Designing a small helical binder for a COQ10 START domain

The chemical problem at this site is covering a largely greasy surface without stranding the polar groups scattered through it. The target is a Coenzyme Q-binding protein COQ10 START domain-containing protein from a Gammaproteobacteria bacterium. It presents leucine, isoleucine, methionine and phenylalanine side chains from helix, strand and loop, mixed with asparagine, threonine and backbone groups that pay a price if they lose water and gain no partner. Every structure and outcome below is computed, and no experiment backs the calls on binding.

The target sequence is MLAIIERIIEVETSAEKLYEVVSDIDSYPSFLTWCESSKILSKEGHLVTASLTINILGFKSTITTLNKLYRPKKIEISLQEGPFKSFKGTWNFEVITSEKTCVRYTMEYQIANPITDFMLKQNLSPFIDQFVGDFTKNFKER

The starting binder, a 63-residue minibinder, is MSKKEKYREAYSKASPEGLSELKVILLALAFRVKNGPEEERKKYEEMLKDFQEVFEEVKKKLQ

Structure prediction before any mutation:
Amino acid sequence: MLAIIERIIEVETSAEKLYEVVSDIDSYPSFLTWCESSKILSKEGHLVTASLTINILGFKSTITTLNKLYRPKKIEISLQEGPFKSFKGTWNFEVITSEKTCVRYTMEYQIANPITDFMLKQNLSPFIDQFVGDFTKNFKER
Amino acid sequence: MSKKEKYREAYSKASPEGLSELKVILLALAFRVKNGPEEERKKYEEMLKDFQEVFEEVKKKLQ
Repeated sequence: MLAIIERIIEVETSAEKLYEVVSDIDSYPSFLTWCESSKILSKEGHLVTASLTINILGFKSTITTLNKLYRPKKIEISLQEGPFKSFKGTWNFEVITSEKTCVRYTMEYQIANPITDFMLKQNLSPFIDQFVGDFTKNFKER
Repeated sequence: MSKKEKYREAYSKASPEGLSELKVILLALAFRVKNGPEEERKKYEEMLKDFQEVFEEVKKKLQ
């Protein structure tokens, strides 16, 4: 029951710049409409642990992300806790030219409960579309 | 069996894992209500209401 959602877009900027925008977790509430607050909990080498409070129409959840940073090419994201049997989010920033990057976001997850699995398969893709867009669109205006 | 009863049965064992799953479903449905096409809003609002009821029932049992 492994589910995979993947988005690939080309962005007219450097891989370094895109990495900087995605790795700047403290800035998330300023441009992600679903993110009410964020806080860096710890930094140890390539590992950043962060807390994000999600709020959509008053439905709130606070999640803790473990972020493995591989400047400037990759960011791997796991969840410290949650409903998933497994979860991995991956940002890849692939150089096309010094001013053009292929951005790939991949989300892999497993859900044991068939109703939950069905609901996420029907409803997560539009969120991932906006999620990726928020980082790459707002980036151009920064 | 109604859709709501099917949802209720799926989480009837009332566990912290099930509660966490319901939270994610509520967020996903709330996103569709807020950002989806207007013609689908009532459909997702009804689903959201149904899952809210199941969520509260599970939360109460874990009390």

Binder helix 2 makes most of the starting contacts, running from the target's P83, past its helical stretch from T116 to Q130, to its I56, L57 and F59. Helix 1 meets the target around N113, and helix 3 touches the target's F59, I115 and M119. Each round alters the incumbent, meaning the best design so far, and every change named is in the binder.

Round 1 makes E17Q and K23P. Next to the incumbent, this variant is predicted to bind the target worse. Binder position 17 goes from having no lasting contact to touching the target's K85, while position 23 gives up its faint contact with the target's S61. Elsewhere, the binder's A10 loses its backbone hydrogen bond to the target's N113, although the binder's E21 gains a bond to that residue's backbone. Proline inside helix 2 is the natural suspect, since it lacks the amide hydrogen a helix needs, but the pair cannot be separated here. Neither is kept.

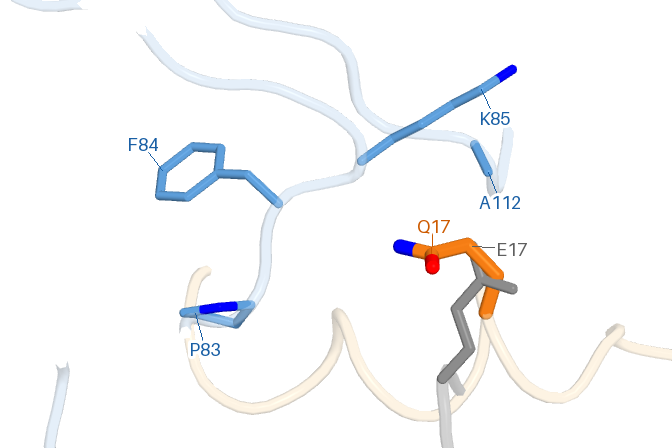
E17Q near the target's P83, F84, K85 and A112, with the old side chain gray, the new one orange and target residues blue. Here and below, any dashes link polar atoms that lie close in one sampled model; the text counts only contacts that most of the models share.

Round 2 introduces K23Q and I25Q, and the modelled interaction weakens. Position 23 stays marginal, grazing the target's K60 and S61. The binder's I25 had rested against the target's T116 and M119, whereas Q25 reaches the target's L120 and hydrogen bonds to its N123. The binder's L27 also comes away from the target's I54 and I56. A new hydrogen bond may be poor compensation for putting an amide in greasy surroundings. Both changes are dropped.

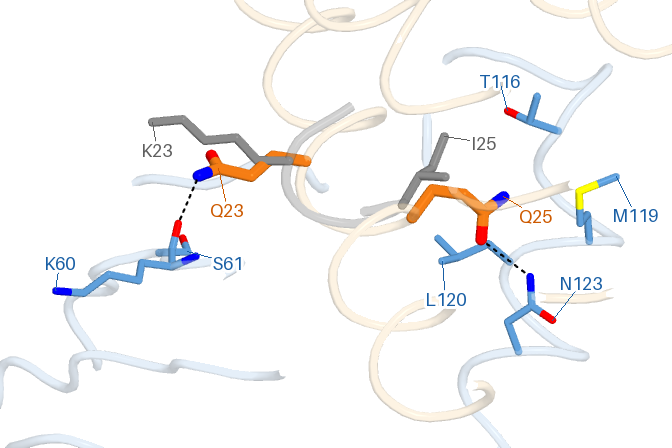
I25Q and K23Q with the target's K60, S61, T116, M119, L120 and N123.

Round 3, Y11H, is flagged for a predicted loss of affinity. The tyrosine on binder helix 1 lies against the target's N113 and I115 and hydrogen bonds to both the side chain and backbone of its T116. Histidine holds none of these contacts. It is also a polar aromatic ring, but probably too short to put a bonding group where the tyrosine hydroxyl sits. Y11 stays.

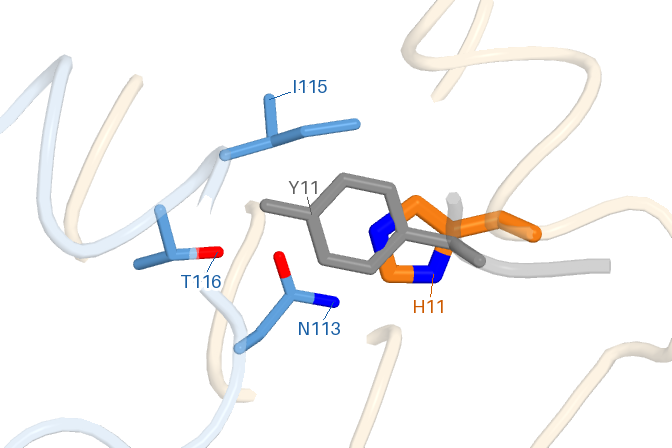
Y11H beside the target's N113, I115 and T116.

Round 4 tries E21V, and the variant is predicted to bind far worse than the incumbent. Valine still touches the target's P83 and T116, as glutamate did on helix 2, but cannot hydrogen bond to T116. The damage spreads, with the binder's A10 and Y11 both losing their hold on the target's N113. I infer that E21 helps seat this end of the binder through a polar network around the threonine, which nonpolar contact alone cannot replace. It is retained.

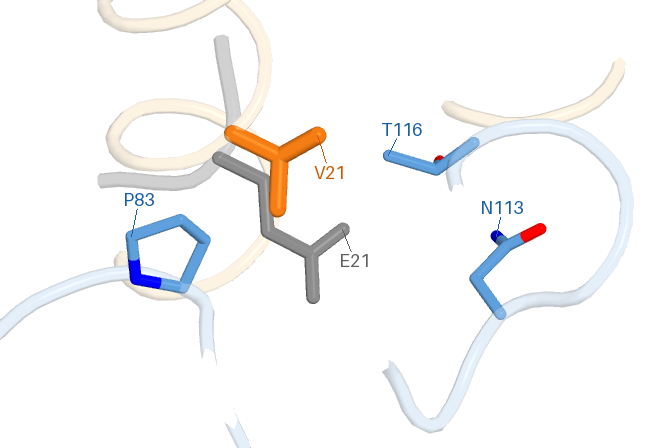
E21V with the target's P83, N113 and T116.

With R32M introduced in round 5, the computed interaction persists about as it was. The arginine, late in binder helix 2, hydrogen bonds to the target's Q122 backbone and N123, and lies along N123 and P126. Methionine keeps only the P126 contact, while the binder's Y44 picks up a hydrogen bond to N123. That substitute may cover the loss, or the arginine's bonds may be worth little against competition from water. The incumbent stands.

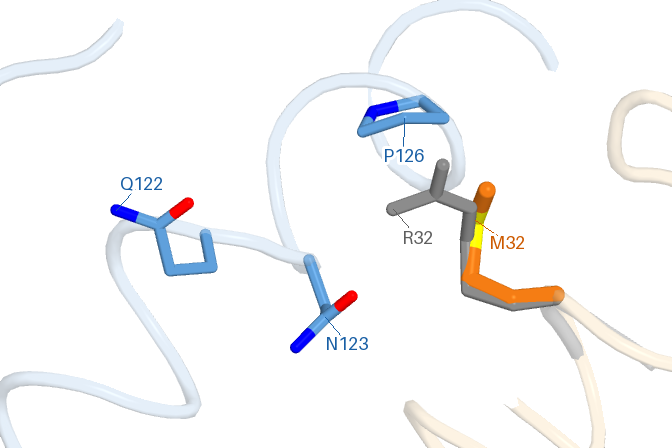
R32M next to the target's Q122, N123 and P126.

Round 6, L26V, is flagged for a predicted gain in affinity. Both residues contact the target's F59 from helix 2. Around them, the binder's K23 settles against the target's S61, while its L27 loses the target's I56 and its A30 loses the target's L57. A smaller side chain might let the helix sit more comfortably against the phenylalanine, but the contacts do not really explain the gain. V26 is carried forward in the new incumbent.

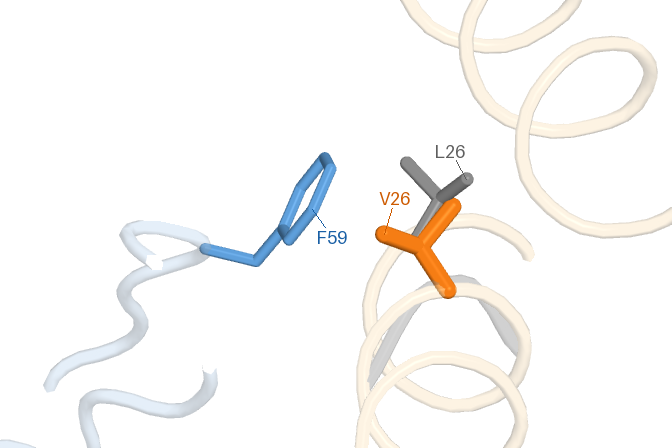
L26V against the target's F59.

Round 7 tests K23Q alone, and the variant is predicted to bind about as well as the incumbent. Glutamine keeps the lysine's contact with the target's S61 and adds hydrogen bonds to that serine and to the target's K60 backbone. Such bonds may merely replace ones to water. The result also points to I25Q as the likelier culprit in round 2, though the background now differs. K23 remains.

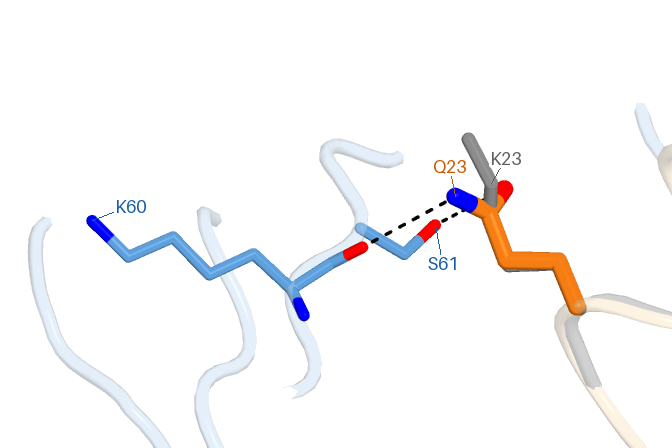
K23Q beside the target's K60 and S61.

Once K34Q is introduced in round 8, the predicted interaction is essentially unaltered. At the end of binder helix 2, either side chain leans on the target's loop residue L57. The contact presumably uses the methylene groups they share, with the positive charge adding little. The change is not adopted.

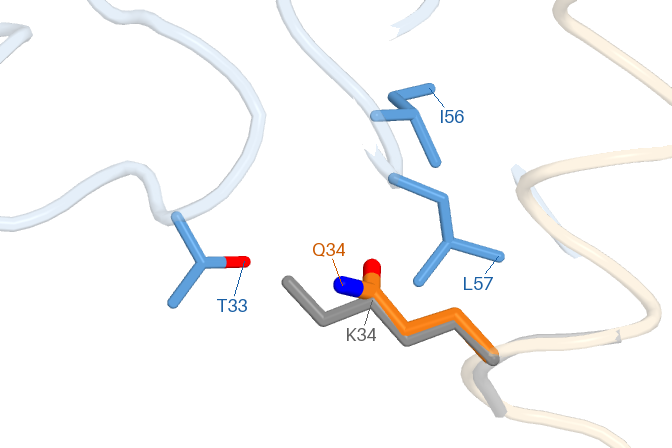
K34Q near the target's T33, I56 and L57.

Round 9, R32Q, is flagged as making no real difference to predicted affinity. Glutamine still touches and hydrogen bonds to the target's N123, but lacks the arginine's links to the target's Q122 backbone and P126. Since methionine and glutamine preserve different parts of the arginine's role and fare alike, no single contact here looks indispensable. R32 stays.

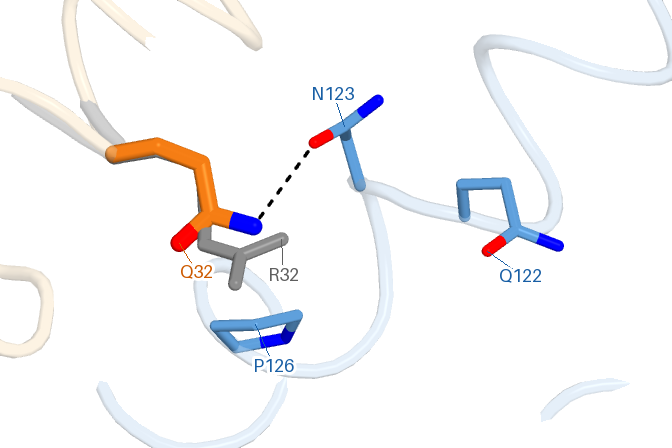
R32Q with the target's Q122, N123 and P126.

Round 10 combines Y11Q and E21T, and predicted binding is far worse than the incumbent's. Q11 holds none of the tyrosine's contacts. T21 touches the target's P83 and T116 but, despite its hydroxyl, does not reproduce the glutamate's hydrogen bond. The binder's A10 and F51 also leave the target's I115. The blame cannot be divided, but both binder partners of T116 are gone, suggesting that reach matters as well as polarity. Both changes are discarded.

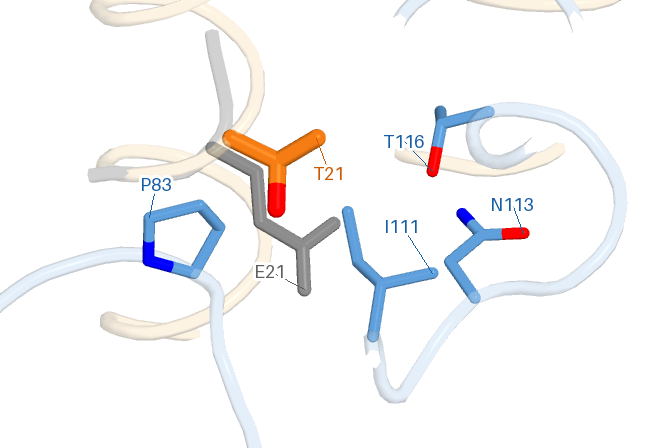
E21T with the target's P83, I111, N113 and T116.

Round 11 brings in L27F and R32Q, and the modelled interaction holds roughly steady. In the middle of helix 2, leucine touches the target's I54 and F59, and phenylalanine extends this to its I56, K60 and S61. Q32 again keeps only the target's N123, and the binder's E21 shifts from the target's P83 to I111 and A112. As R32Q alone was neutral, the ring's wider footprint seems to buy little. Neither change is taken up.

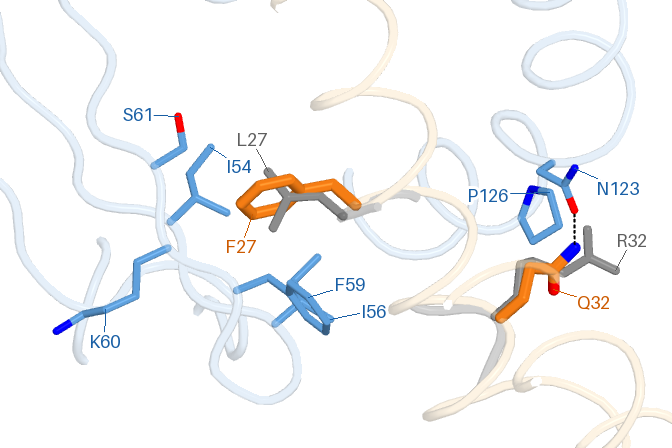
L27F and R32Q with the target's I54, I56, F59, K60, S61, N123 and P126.

Round 12, M47L, is flagged as about neutral for predicted affinity. The methionine on binder helix 3 only brushes the target's M119, and leucine makes no lasting contact. There was probably little to lose, and M47 stays.

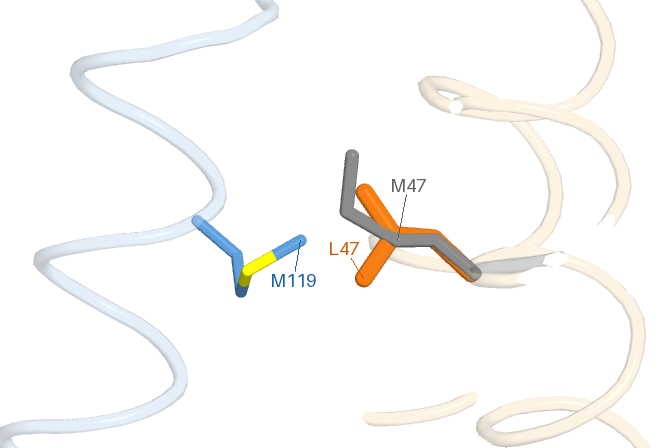
M47L near the target's M119.

Round 13 makes F31Y, and the variant is expected to bind about as well as the incumbent. The ring on helix 2 still sits among the target's I56, P126 and F127, though it no longer touches Q130, and the binder's E21 shifts as in round 11. The added hydroxyl finds no hydrogen bond on the target, so the shared aromatic ring likely does the work. F31 is kept.

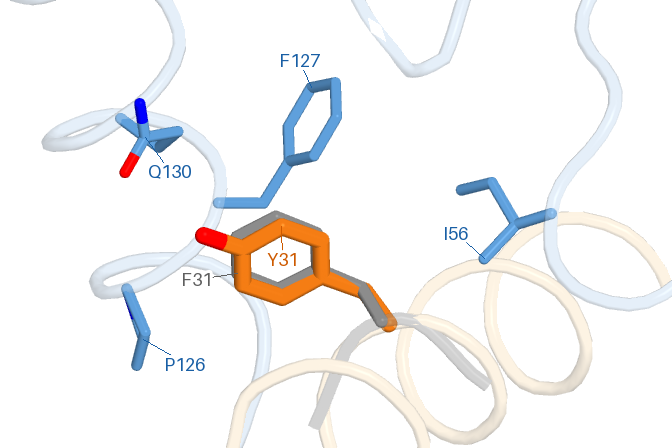
F31Y among the target's I56, P126, F127 and Q130.

After Y11M and V33W are introduced in round 14, the predicted interaction weakens sharply. The variant cannot be placed reliably on the target, so there are no new contacts to read. Methionine lacks the hydroxyl that Y11 offers the target's T116, and tryptophan is much bulkier than the valine that touched the target's L57 from helix 2. Either or both could be responsible, and both are dropped.

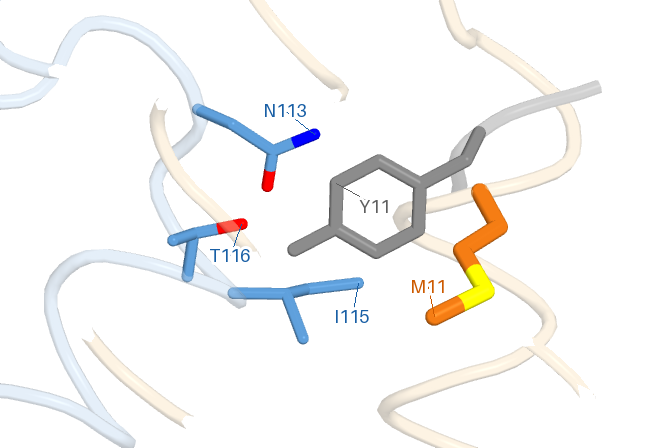
Y11M with the target's N113, I115 and T116.

Round 15 pairs E17Q with A28L and is flagged for a predicted affinity gain. The binder's A28 hardly reached the target's N123, whereas leucine extends from mid helix 2 to the target's L120, N123, L124 and F127. Q17 touches the target's P83 and hydrogen bonds to its backbone, where glutamate had no lasting contact. The binder's V24 gives up the target's L120. Filling a hydrophobic gap is an attractive explanation, and an amide can donate to a backbone carbonyl where a carboxylate cannot, but neither change is tested alone. Both join V26 in the new incumbent.

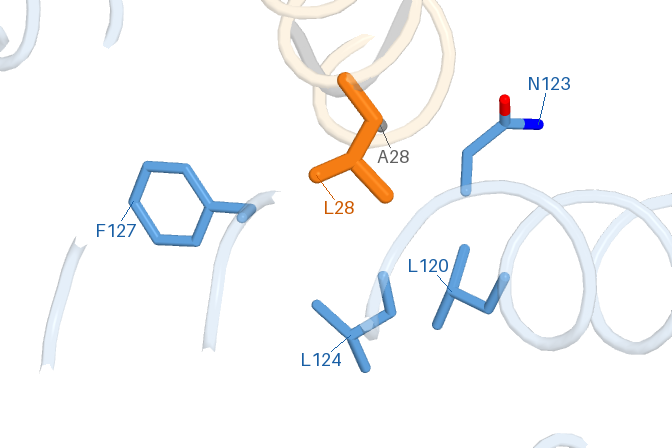
A28L with the target's L120, N123, L124 and F127.

Round 16 makes I25L and L27M, and this variant is predicted to bind worse than the incumbent. Both keep their old contacts, with L25 adding the target's L120 and M27 adding its K60 and S61. However, the binder's Q17 and E21 stop resting on the target's P83, and E21 trades its hydrogen bond to the target's T116 for one to the A112 backbone. Reshaping the greasy middle of the helix may disturb the polar end, though which change does so is unresolved. Neither is kept.

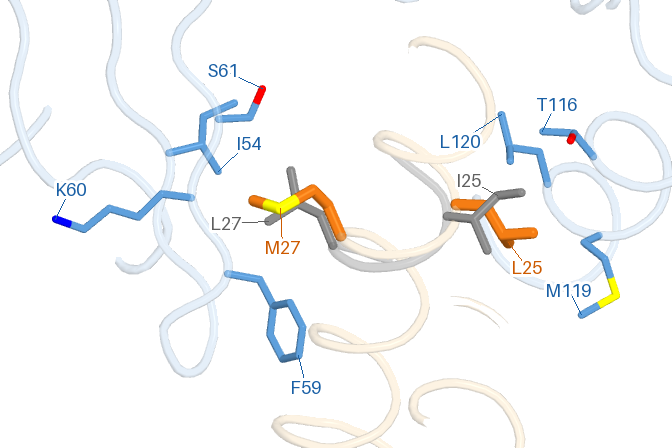
L27M and I25L with the target's I54, F59, K60, S61, T116, M119 and L120.

With Y11K and L28N introduced in round 17, the computed interaction weakens greatly. Lysine keeps none of the tyrosine's contacts, and the binder's A10 loses the target's N113 and I115. N28 still meets the target's L120 and N123 but no longer reaches L124 and F127. Losing the helix 1 anchor and putting an amide into a greasy patch are both plausible costs, with unknown shares. The incumbent stands.

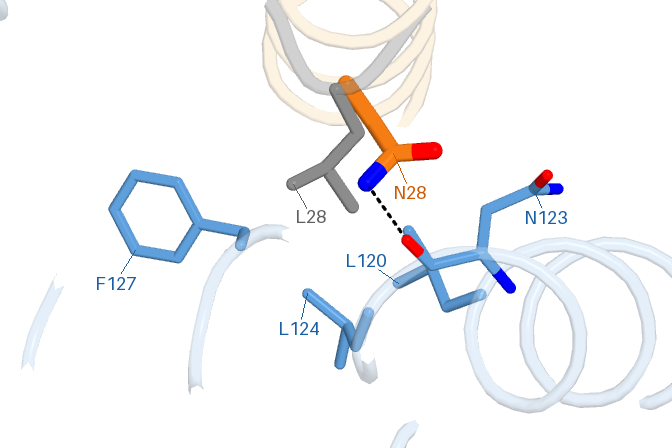
L28N with the target's L120, N123, L124 and F127.

Round 18, L27F alone, is flagged as leaving predicted affinity about the same. This time the ring keeps the target's I54, leaves its F59 and reaches its W34, I56 and F127. The binder's K23 loses its contact with the target's S61. The phenylalanine has different neighbours from those in round 11 with the same result, suggesting room for a ring but no particular need for one. L27 remains.

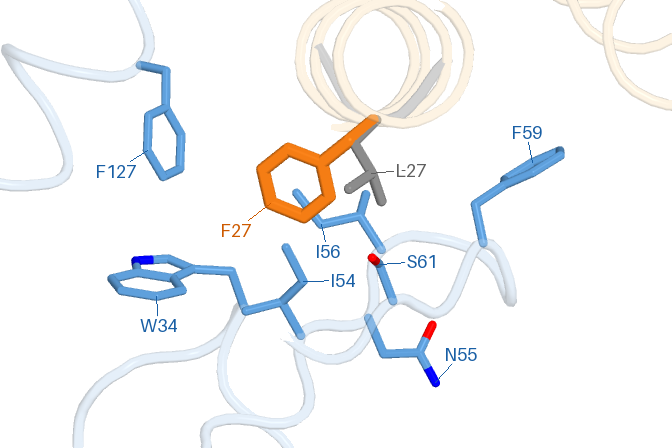
L27F with the target's W34, I54, I56, F59 and F127.

The best design overall comes from round 15 and carries E17Q, L26V and A28L. It is predicted to bind far better than the start, with a confidently modelled interface.

Its sequence is MSKKEKYREAYSKASPQGLSELKVIVLLLAFRVKNGPEEERKKYEEMLKDFQEVFEEVKKKLQ

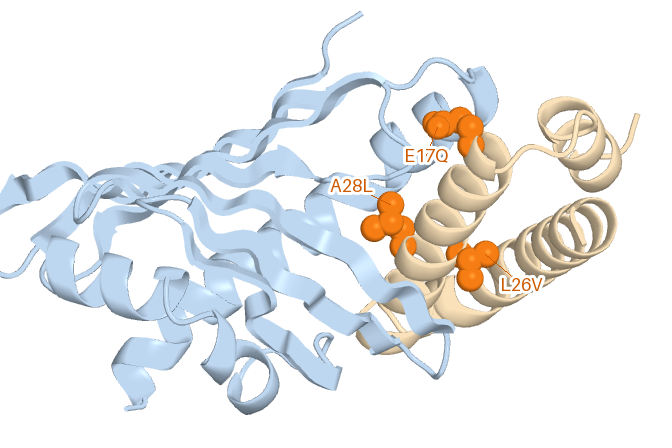
The final complex, with the target pale blue, the binder pale orange and the side chains that differ from the start as orange spheres.

For this target, the predictions favor a precise polar anchor beside a broad hydrophobic face. The anchor is the binder's Y11 and E21, a long hydroxyl-bearing aromatic and a carboxylate that both hydrogen bond to the target's T116. Every variant replacing either is predicted to bind worse. Along helix 2, the favored face has isoleucine at 25 against the target's T116 and M119, a compact valine at 26 against its F59, leucine or phenylalanine at 27 by its I54, and an aromatic ring at 31 by its F127. Leucine at 28, reaching the target's L120, L124 and F127, and glutamine at 17, bonding to its P83 backbone, are favored as a pair.

Binder positions 23, 32 and 34 accept glutamine and 47 accepts leucine with little predicted effect. The clearest thing to avoid is shortening the anchor residues or removing their hydrogen bonding groups. On weaker evidence from paired changes, the predictions also disfavor proline within helix 2 and amides at 25 or 28. Extra contacts are no reason in themselves to keep a change, especially when they come at the expense of the bonds to the target's T116.